User: The target is a carrier domain-containing protein from Alphaproteobacteria, possibly just one domain of it, and the starting design is a 79-residue minibinder.

Target: MDRAEVDTRIRTIIEPFNKKGVEITDATTFQNDLEFDSLTVMDFVAEIEDEFDIIISMNQQAEIENYGQLVDAVTKMASD

Starting binder: SEARVMRVFAQAEDALLNGTPEERKEATRIVADLVKALGVDSEEVKEAIREIENAKTPEEAVRALHKVLRGVLAHLQSQ

Here is the predicted structure of the unmutated complex.
């Protein structure tokens, strides 16, 4: 699965979580721009894990600070 | 604190993914003990712990562990 397809699917998933209507670019941060708290992150990540049939470990989640990093990580895992 | 909870759950996750059967049982017990110590009494969390115990794959166990963590975080926010 290529990055463009992953990006498209994640944009659909993130929409109900993006309550502030923030523009989503690769640089958009989850904590500062989107203002996700830990519980919101867990719910959002669970939706991604279900969509792509992957597990994003807690160590991997800790390294993911912005949207571009998330898309890159999911693209890599979904290509295995 | 949330930081301590996250460290305990990260260690449990690693044990469920990479550990021996004995290490996985110990991780599950540690999580269950933490849940009890925090006073988390939700049926959803209790069922998720049973799902860890009954998981047939490491992936099933970790998905269940994440459900437990979500319940613990929700409890902490309600305090």
């Amino acid at each position: 699965m290529d990055r463009a397809e992953v990006d498209t699917r994640i944009r659909t998933i993130i929409e109900p979580f993006n309550k502030k209507g923030v523009e989503i670019t690769d640089a958009t941060t989850f904590q500062n721009d989107l203002e996700f708290d830990s519980l919101t992150v867990m719910d959002f990540v669970a939706e991604i894990e279900d969509e792509f049939d992957i597990i994003i470990s807690m160590n991997q989640q800790a390294e993911i600070e912005n949207y571009g990093q998330l898309v890159d990580a999911v693209t890599k895992m979904a290509s295995d | 604190s949330e930081a301590r909870v996250m460290r305990v759950f990260a260690q449990a996750e690693d044990a469920l993914l990479n550990g021996t059967p004995e290490e996985r049982k110990e991780a599950t017990r540690i999580v269950a003990d933490l849940v009890k110590a925090l006073g988390v009494d939700s049926e959803e969390v209790k069922e998720a712990i049973r799902e860890i115990e009954n998981a047939k794959t490491p992936e099933e166990a970790v998905r269940a562990l994440h459900k437990v963590l979500r319940g613990v975080l929700a409890h902490l926010q309600s305090q």

What does the site look like?

Reply: The target offers hydrophobic Leu39, Met42, Ile55 and Met58, bordered by acidic Asp37, Asp43, Glu49, Asp50 and Asp53. The binder's first helix covers target Met58, while its fourth runs from target Ile55 past Met42 to Leu39. All structures and binding effects here are computed estimates that await experimental confirmation.

User: With the starting design as baseline, what affinity change is expected from Glu59Gln, Leu69Gly and Arg70Met?

Reply: A large decrease. In the baseline, binder Glu59 rests on target Ile55, Leu69 on target Met42 and Met58, and Arg70 on target Met42. The variant has no reliable placement. Glycine plausibly leaves a cavity and destabilizes the helix, though its effect is not isolated.

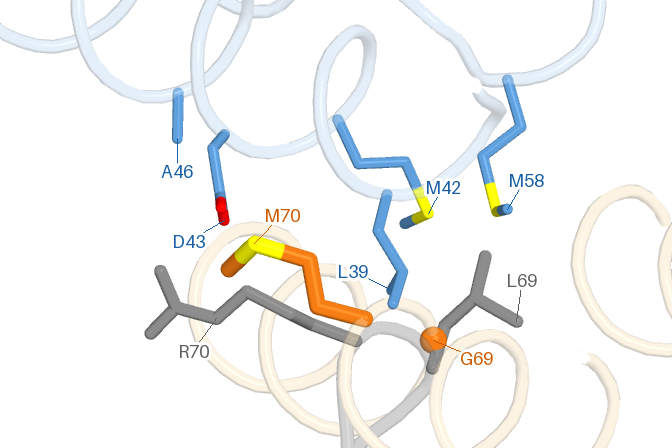
Arg70Met and Leu69Gly near target Met42 and Met58, with old side chains gray, new ones orange and target residues blue. Only one of the repeated predictions is pictured each time, with dashes for its possible hydrogen bonds; the text follows the consensus of the predictions, so the two can differ.

User: Would Glu13Ala, Glu59Tyr, Ala74Asp and Gln77Ile tighten or loosen the grip?

Reply: Loosen it greatly, the prediction says, leaving no trustworthy bound structure. Alanine and isoleucine cannot make the side-chain hydrogen bonds from binder Glu13 to the target's Met58 backbone and from binder Gln77 to target Asp37. Ala74Asp also puts charge where alanine meets target Leu39.

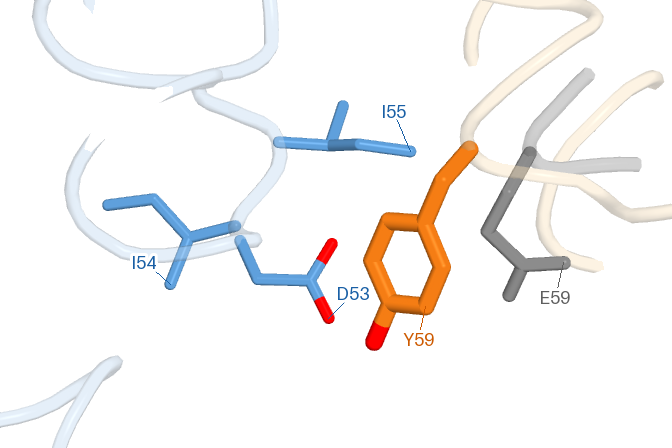
Glu59Tyr beside target Asp53, Ile54 and Ile55.

User: Would a variant with Ala10Glu, Glu13Val, Leu69Phe and Ala74Val be preferred over the baseline?

Reply: No, the baseline is predicted to bind far better. The binder's small Ala10 and Ala74 fit against target Met58 and Leu39, respectively. Added bulk there and at binder position 69 may crowd the interface, but the variant's placement is too uncertain to tell.

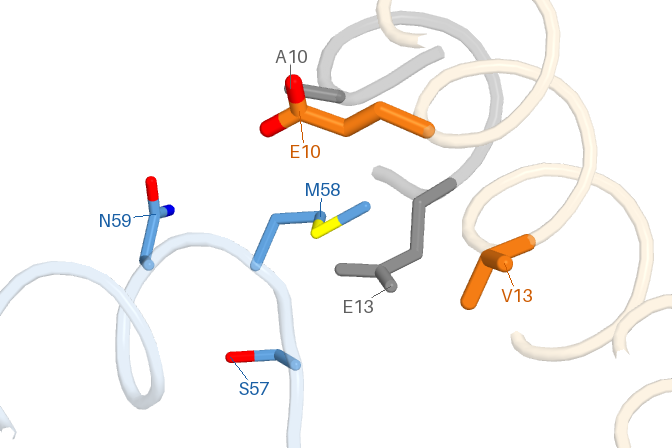
Glu13Val and Ala10Glu near target Ser57, Met58 and Asn59.

User: Is binding enhanced by Lys36Ala?

Reply: No, predicted binding is essentially unaltered. This position lies on the binder's second helix, where neither side chain keeps contact with the target. The starting design remains the baseline.

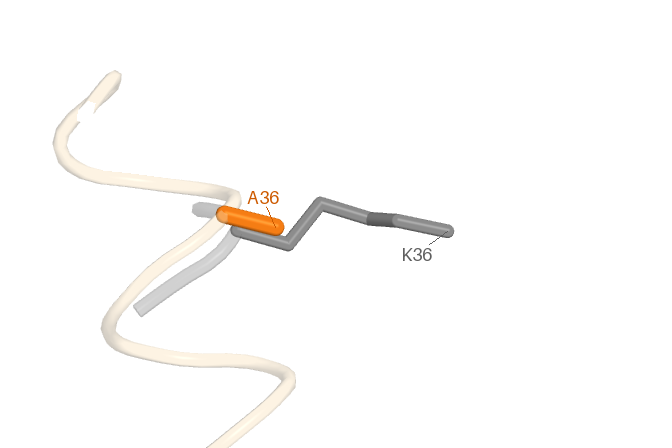
Lys36Ala, with no target residue close enough to draw.

User: How should affinity change with Glu13Leu, Leu69Ser and Arg70Trp?

Reply: It is predicted to fall sharply, and no dependable complex emerges. Small, polar serine probably cannot fill binder Leu69's place against the target methionines, and leucine cannot reproduce binder Glu13's hydrogen bond to the target backbone.

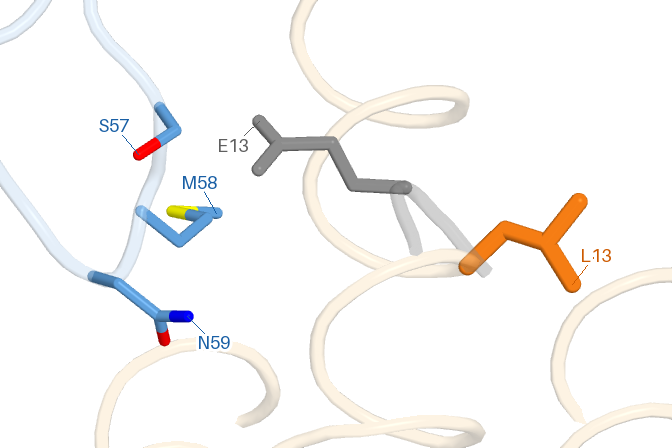
Glu13Leu beside target Ser57, Met58 and Asn59.

User: Would Ala10Met, Glu26Arg and Gln77Asn strengthen or weaken the hold?

Reply: Weaken it, by prediction. Binder Met10 reaches target Asn59 as well as Met58, but the shorter Asn77 only grazes target Asp37 and Leu39, losing glutamine's hydrogen bond. Binder position 26 stays off the interface. Binder Arg63 also loses its salt bridge to target Asp50, and His66 its packing against target Met42.

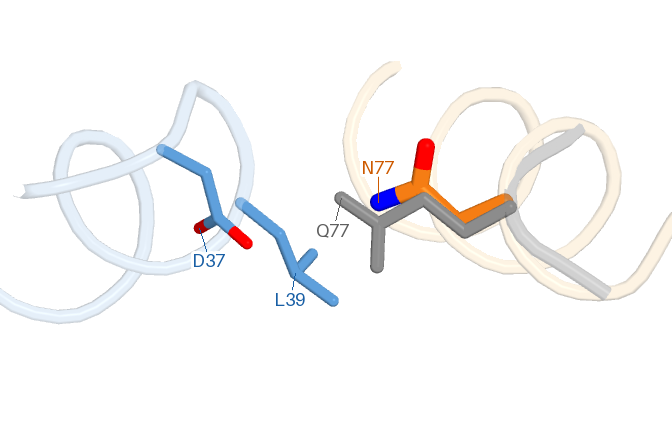
Gln77Asn near target Asp37 and Leu39.

User: Would Glu59Val, Leu69Asp and Leu73Arg be favored over the baseline?

Reply: No, the baseline's computed binding is much stronger. Binder Leu69 and Leu73 both cover target Met42, and burying charges in their place is likely costly. That is an inference, since the variant cannot be placed reliably.

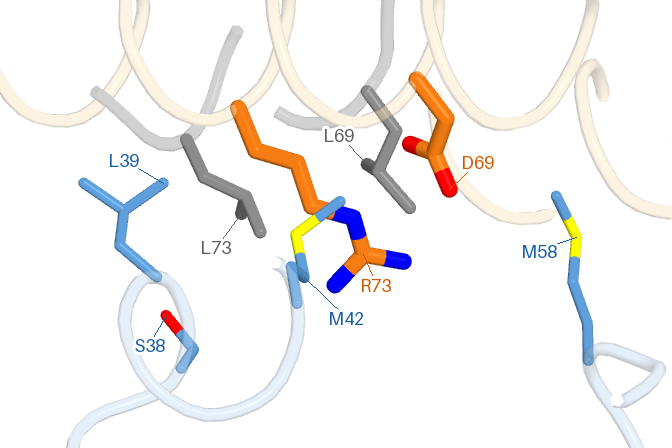
Leu69Asp and Leu73Arg near target Ser38, Leu39, Met42 and Met58.

User: Do Arg4Tyr, Arg7Glu, Ala10Arg and Pro21Glu enhance binding?

Reply: Yes, predicted binding is enhanced, and this variant becomes the baseline. The contacts do not readily explain why. Binder positions 4, 7 and 21 have no lasting target contact, and Arg10 only brushes target Met58 and Asn59. Binder Leu73 gains contact with target Leu39, while Arg63 loses its salt bridge to target Asp50.

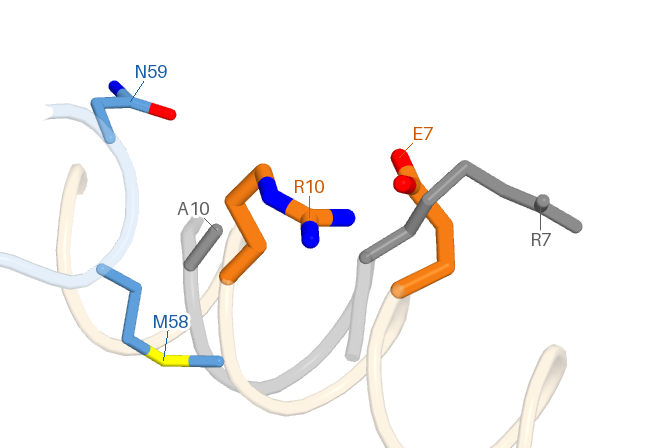
Ala10Arg and Arg7Glu with target Met58 and Asn59.

User: What is the expected affinity change for Met6Tyr, Arg10Tyr and Leu69Glu?

Reply: A large predicted drop. The new tyrosines hydrogen-bond to target Ser38 and Asn59, but binder positions 6, 9 and 69 all lose contact with target Met58. Although binder Tyr10 now leans on that methionine, the new contacts apparently cannot replace its hydrophobic cover.

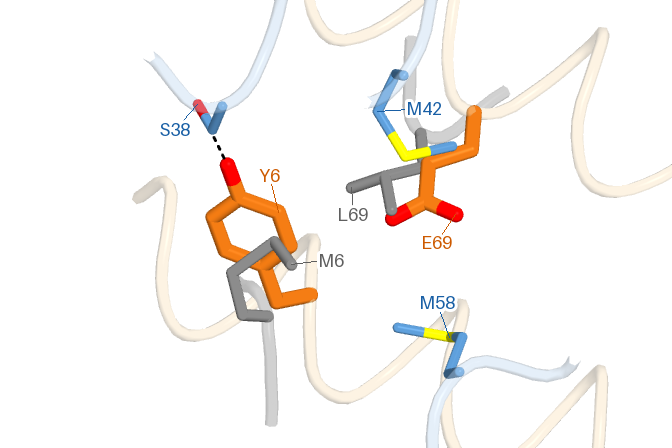
Leu69Glu and Met6Tyr near target Ser38, Met42 and Met58.

User: Would His66Arg tighten or loosen the grip?

Reply: Tighten it, as modelled, so it joins the baseline. On the fourth helix, arginine keeps histidine's packing against target Met42 and adds a salt bridge to target Glu49 and a hydrogen bond to the target's Ile56 backbone. Its reach and charge seem to suit this acidic edge, even though binder Arg63 lets go of target Asp53 and Ile55.

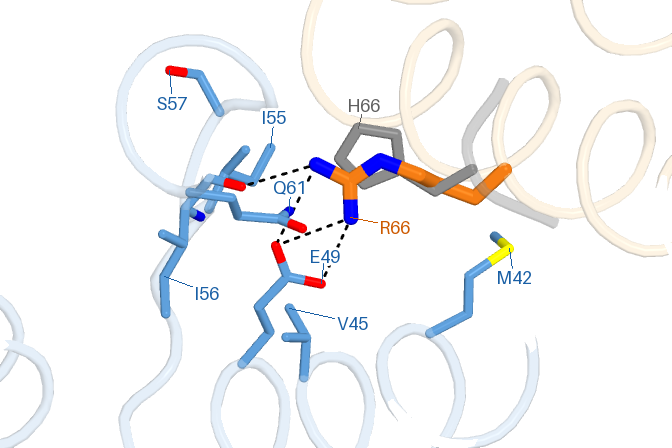
His66Arg among target Met42, Glu49 and Ile56.

User: Would Arg10Ile, Glu13Asp, Leu17Ile and Arg66Val be preferred for engaging the target?

Reply: No, the baseline is expected to bind far better. Binder Val66 still touches target Met42 but loses arginine's polar links, and Ile10 drops the baseline's hydrogen bond to target Asn59. These losses may matter most, since binder Asp13 keeps the bond to the target's Met58 backbone and position 17 still only skims target Ser57.

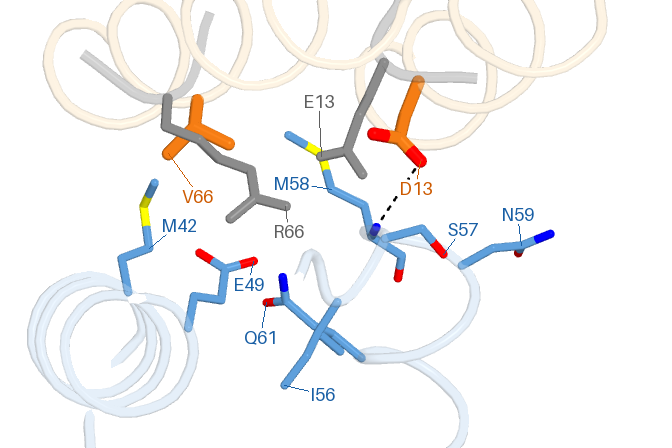
Arg66Val and Glu13Asp near target Met42, Glu49 and Met58.

User: Is binding improved by Arg10Met, Glu13His, Arg66Tyr and Leu69Trp?

Reply: No, it is greatly diminished in the prediction, with no credible docking. The side chains bonding to target Asn59, Glu49 and the Met58 backbone are all replaced, and tryptophan may be too bulky for binder Leu69's space.

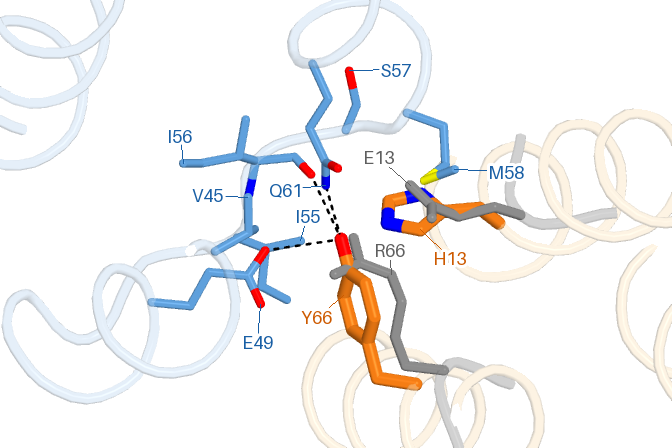
Arg66Tyr and Glu13His near target Glu49, Ile56 and Met58.

User: What should happen to affinity with Arg10Ser, Leu69Met, Arg70Tyr and Gln77Phe?

Reply: A steep computed decline. Binder Tyr70 trades the baseline's salt bridge with target Asp43 for a hydrogen bond, and Ser10 no longer reaches target Asn59. Yet binder Met69 still touches both target methionines and Phe77 covers target Ser38 and Leu39, so the contacts only partly explain the loss.

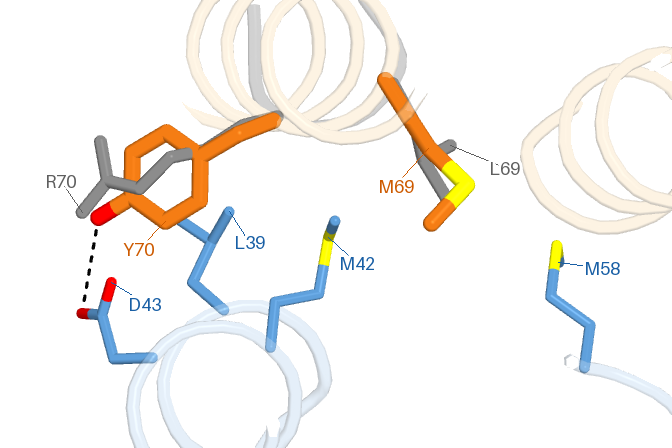
Arg70Tyr and Leu69Met near target Leu39, Met42, Asp43 and Met58.

User: Would Glu13Asp, Lys36Ala and Arg66His make the hold tighter or looser?

Reply: Tighter, by prediction, and all three carry forward. Binder Asp13 keeps glutamate's contacts with target Ser57 and Met58, while His66 hydrogen-bonds to target Glu49 in place of the salt bridge. Binder Leu17 settles against target Ser57, and Arg63 regains target Asp53 and Ile55. The shorter aspartate may let the first helix sit closer, but it also appears in an earlier losing variant, so the credit belongs to the combination.

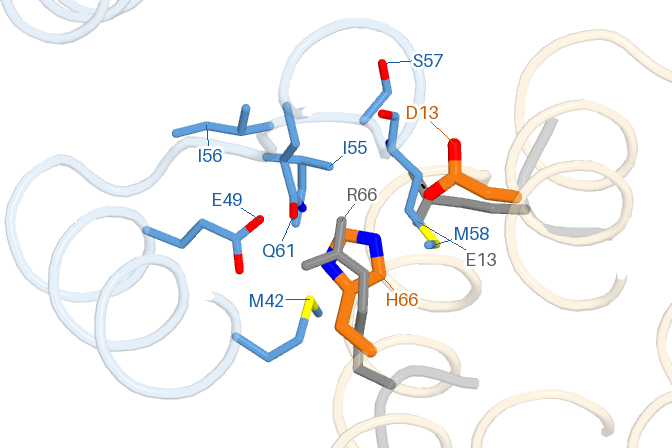
Arg66His and Glu13Asp near target Glu49, Ser57 and Met58.

User: Would Glu2Ala, Glu59Asp and Leu69Phe be preferred over this baseline?

Reply: No, the baseline's modelled binding is far stronger. Binder Ala2 loses the hydrogen bond to target Ser38, while Asp59 and Phe69 keep their positions' packing partners. Hydrogen bonds to target Asn59 and Asp37 also vanish, perhaps because the larger ring shifts the binder.

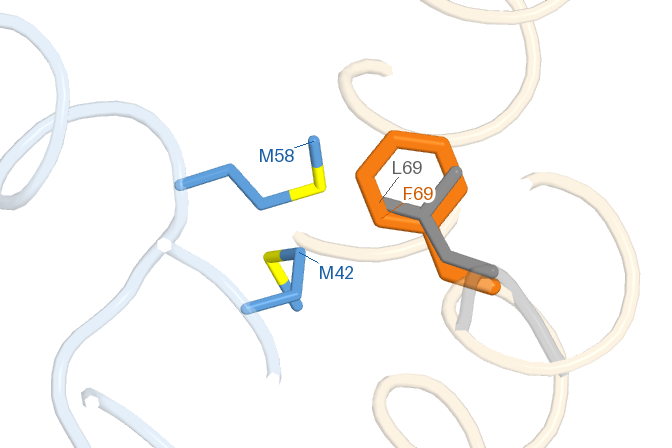
Leu69Phe beside target Met42 and Met58.

User: Does His66Glu enhance binding?

Reply: No, predicted binding is diminished. Histidine lies against target Met42 and hydrogen-bonds to target Glu49, whereas glutamate loses both interactions and brings a negative charge close to that acid. With only one substitution involved, repulsion is a reasonable explanation.

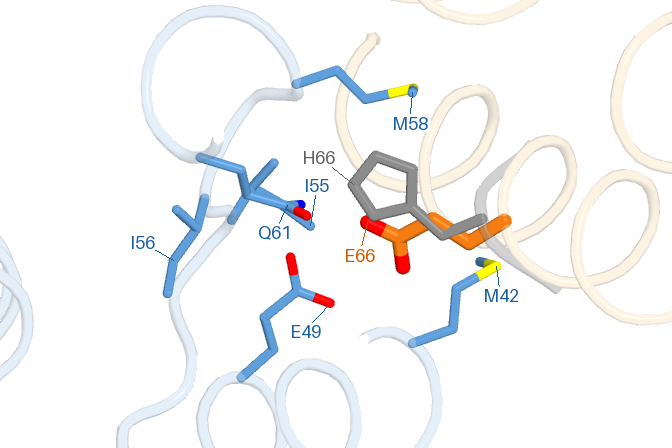
His66Glu near target Met42 and Glu49.

User: What affinity change is expected from Phe9Ile, Leu69Ile and Leu73Glu?

Reply: A large predicted decrease. Binder Ile9 loses phenylalanine's contact with target Met58, though Ile69 still meets both target methionines. Binder Glu73 gains a hydrogen bond to target Ser38 but presses its charge against target Leu39 and Met42, probably a poor exchange.

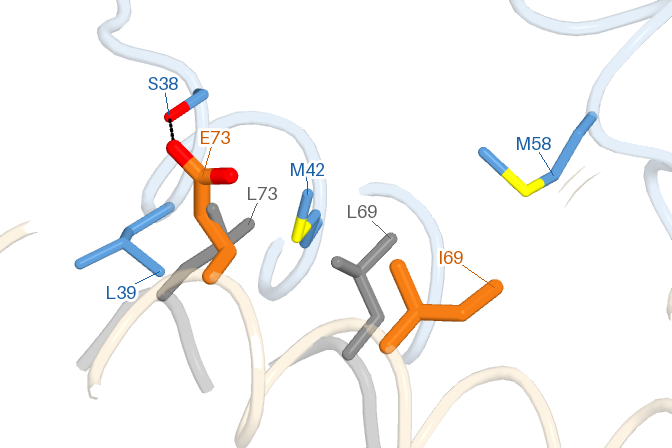
Leu73Glu and Leu69Ile near target Ser38, Leu39, Met42 and Met58.

User: Would Glu2Asn, Asp13Met and Gln77Phe tighten or loosen the grip?

Reply: Loosen it greatly, as computed, with no convincing bound arrangement. The original side chains hydrogen-bond to target Ser38, the Met58 backbone and Asp37, respectively. Methionine and phenylalanine are poor stand-ins for such bonds, which may help align the helices.

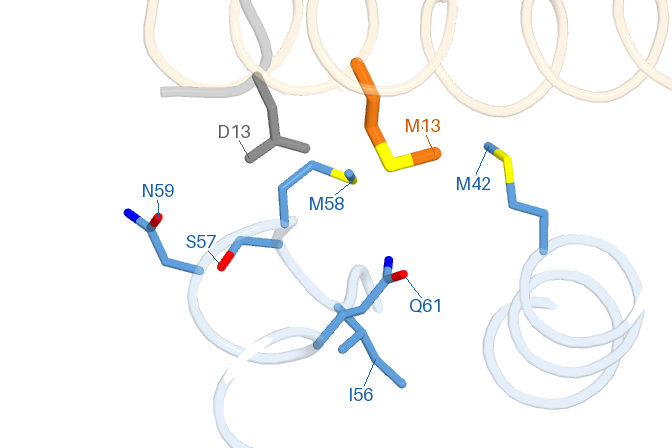
Asp13Met near target Ser57, Met58 and Asn59.

User: Would Leu17Ile, Glu59Ser and Arg70Lys be favored over the baseline?

Reply: No, the baseline is predicted to bind better. Binder Ile17 and Ser59 preserve contact with target Ser57 and Ile55. Binder Lys70 gains a salt bridge to target Asp43 but leaves target Ala46, and His66 loses its hydrogen bond to target Glu49. The new charge pair apparently does not compensate.

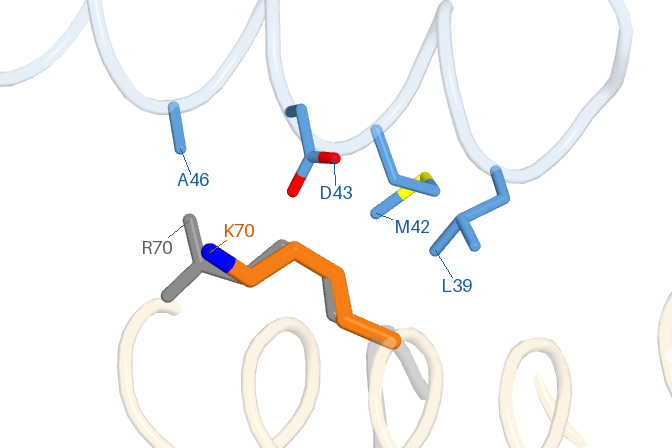
Arg70Lys near target Leu39, Met42, Asp43 and Ala46.

User: Which design is best overall?

Reply: The current baseline, carrying Arg4Tyr, Arg7Glu, Ala10Arg, Glu13Asp, Pro21Glu and Lys36Ala, with position 66 back to histidine. Its predicted binding is far better than the starting design's, and its interface is modelled with confidence.

Final binder: SEAYVMEVFRQADDALLNGTEEERKEATRIVADLVAALGVDSEEVKEAIREIENAKTPEEAVRALHKVLRGVLAHLQSQ

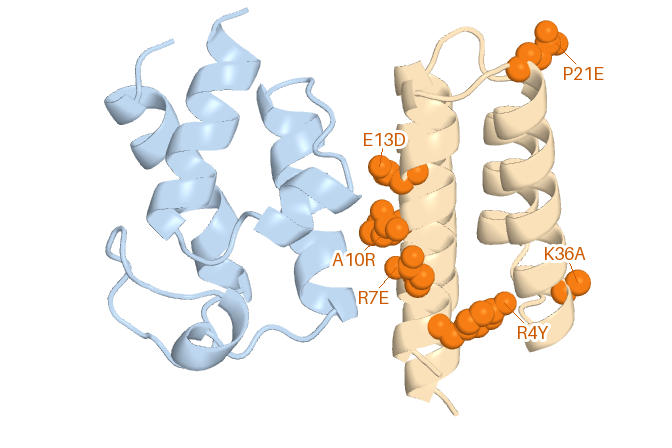
The whole final complex, with the target pale blue, the binder pale orange and side chains that differ from the start as orange spheres.

User: What does this target want from a binder?

Reply: The predictions favor a hydrophobic center: binder Leu69 against target Met42 and Met58, Phe9 on target Met58, and Leu73 on target Ser38 and Leu39. Every variant replacing Leu69 fares far worse, even with similar side chains, although it is never changed alone.

Around that center, they favor polar side chains that reach their partners: binder Glu2 to target Ser38, Arg10 to target Asn59, Asp13 to the target's Met58 backbone, and Gln77 to target Asp37. Along the acidic edge, binder Arg63 pairs with target Asp50 and Asp53, and position 66 does best with a hydrogen-bond donor for target Glu49, either histidine or arginine depending on the accompanying substitutions.

They disfavor an acid at binder position 66 and, on the less direct evidence of combined substitutions, charge, cavities or extra bulk in the center. An added hydrogen bond or salt bridge is unlikely to help if it costs the packing around the target's methionines.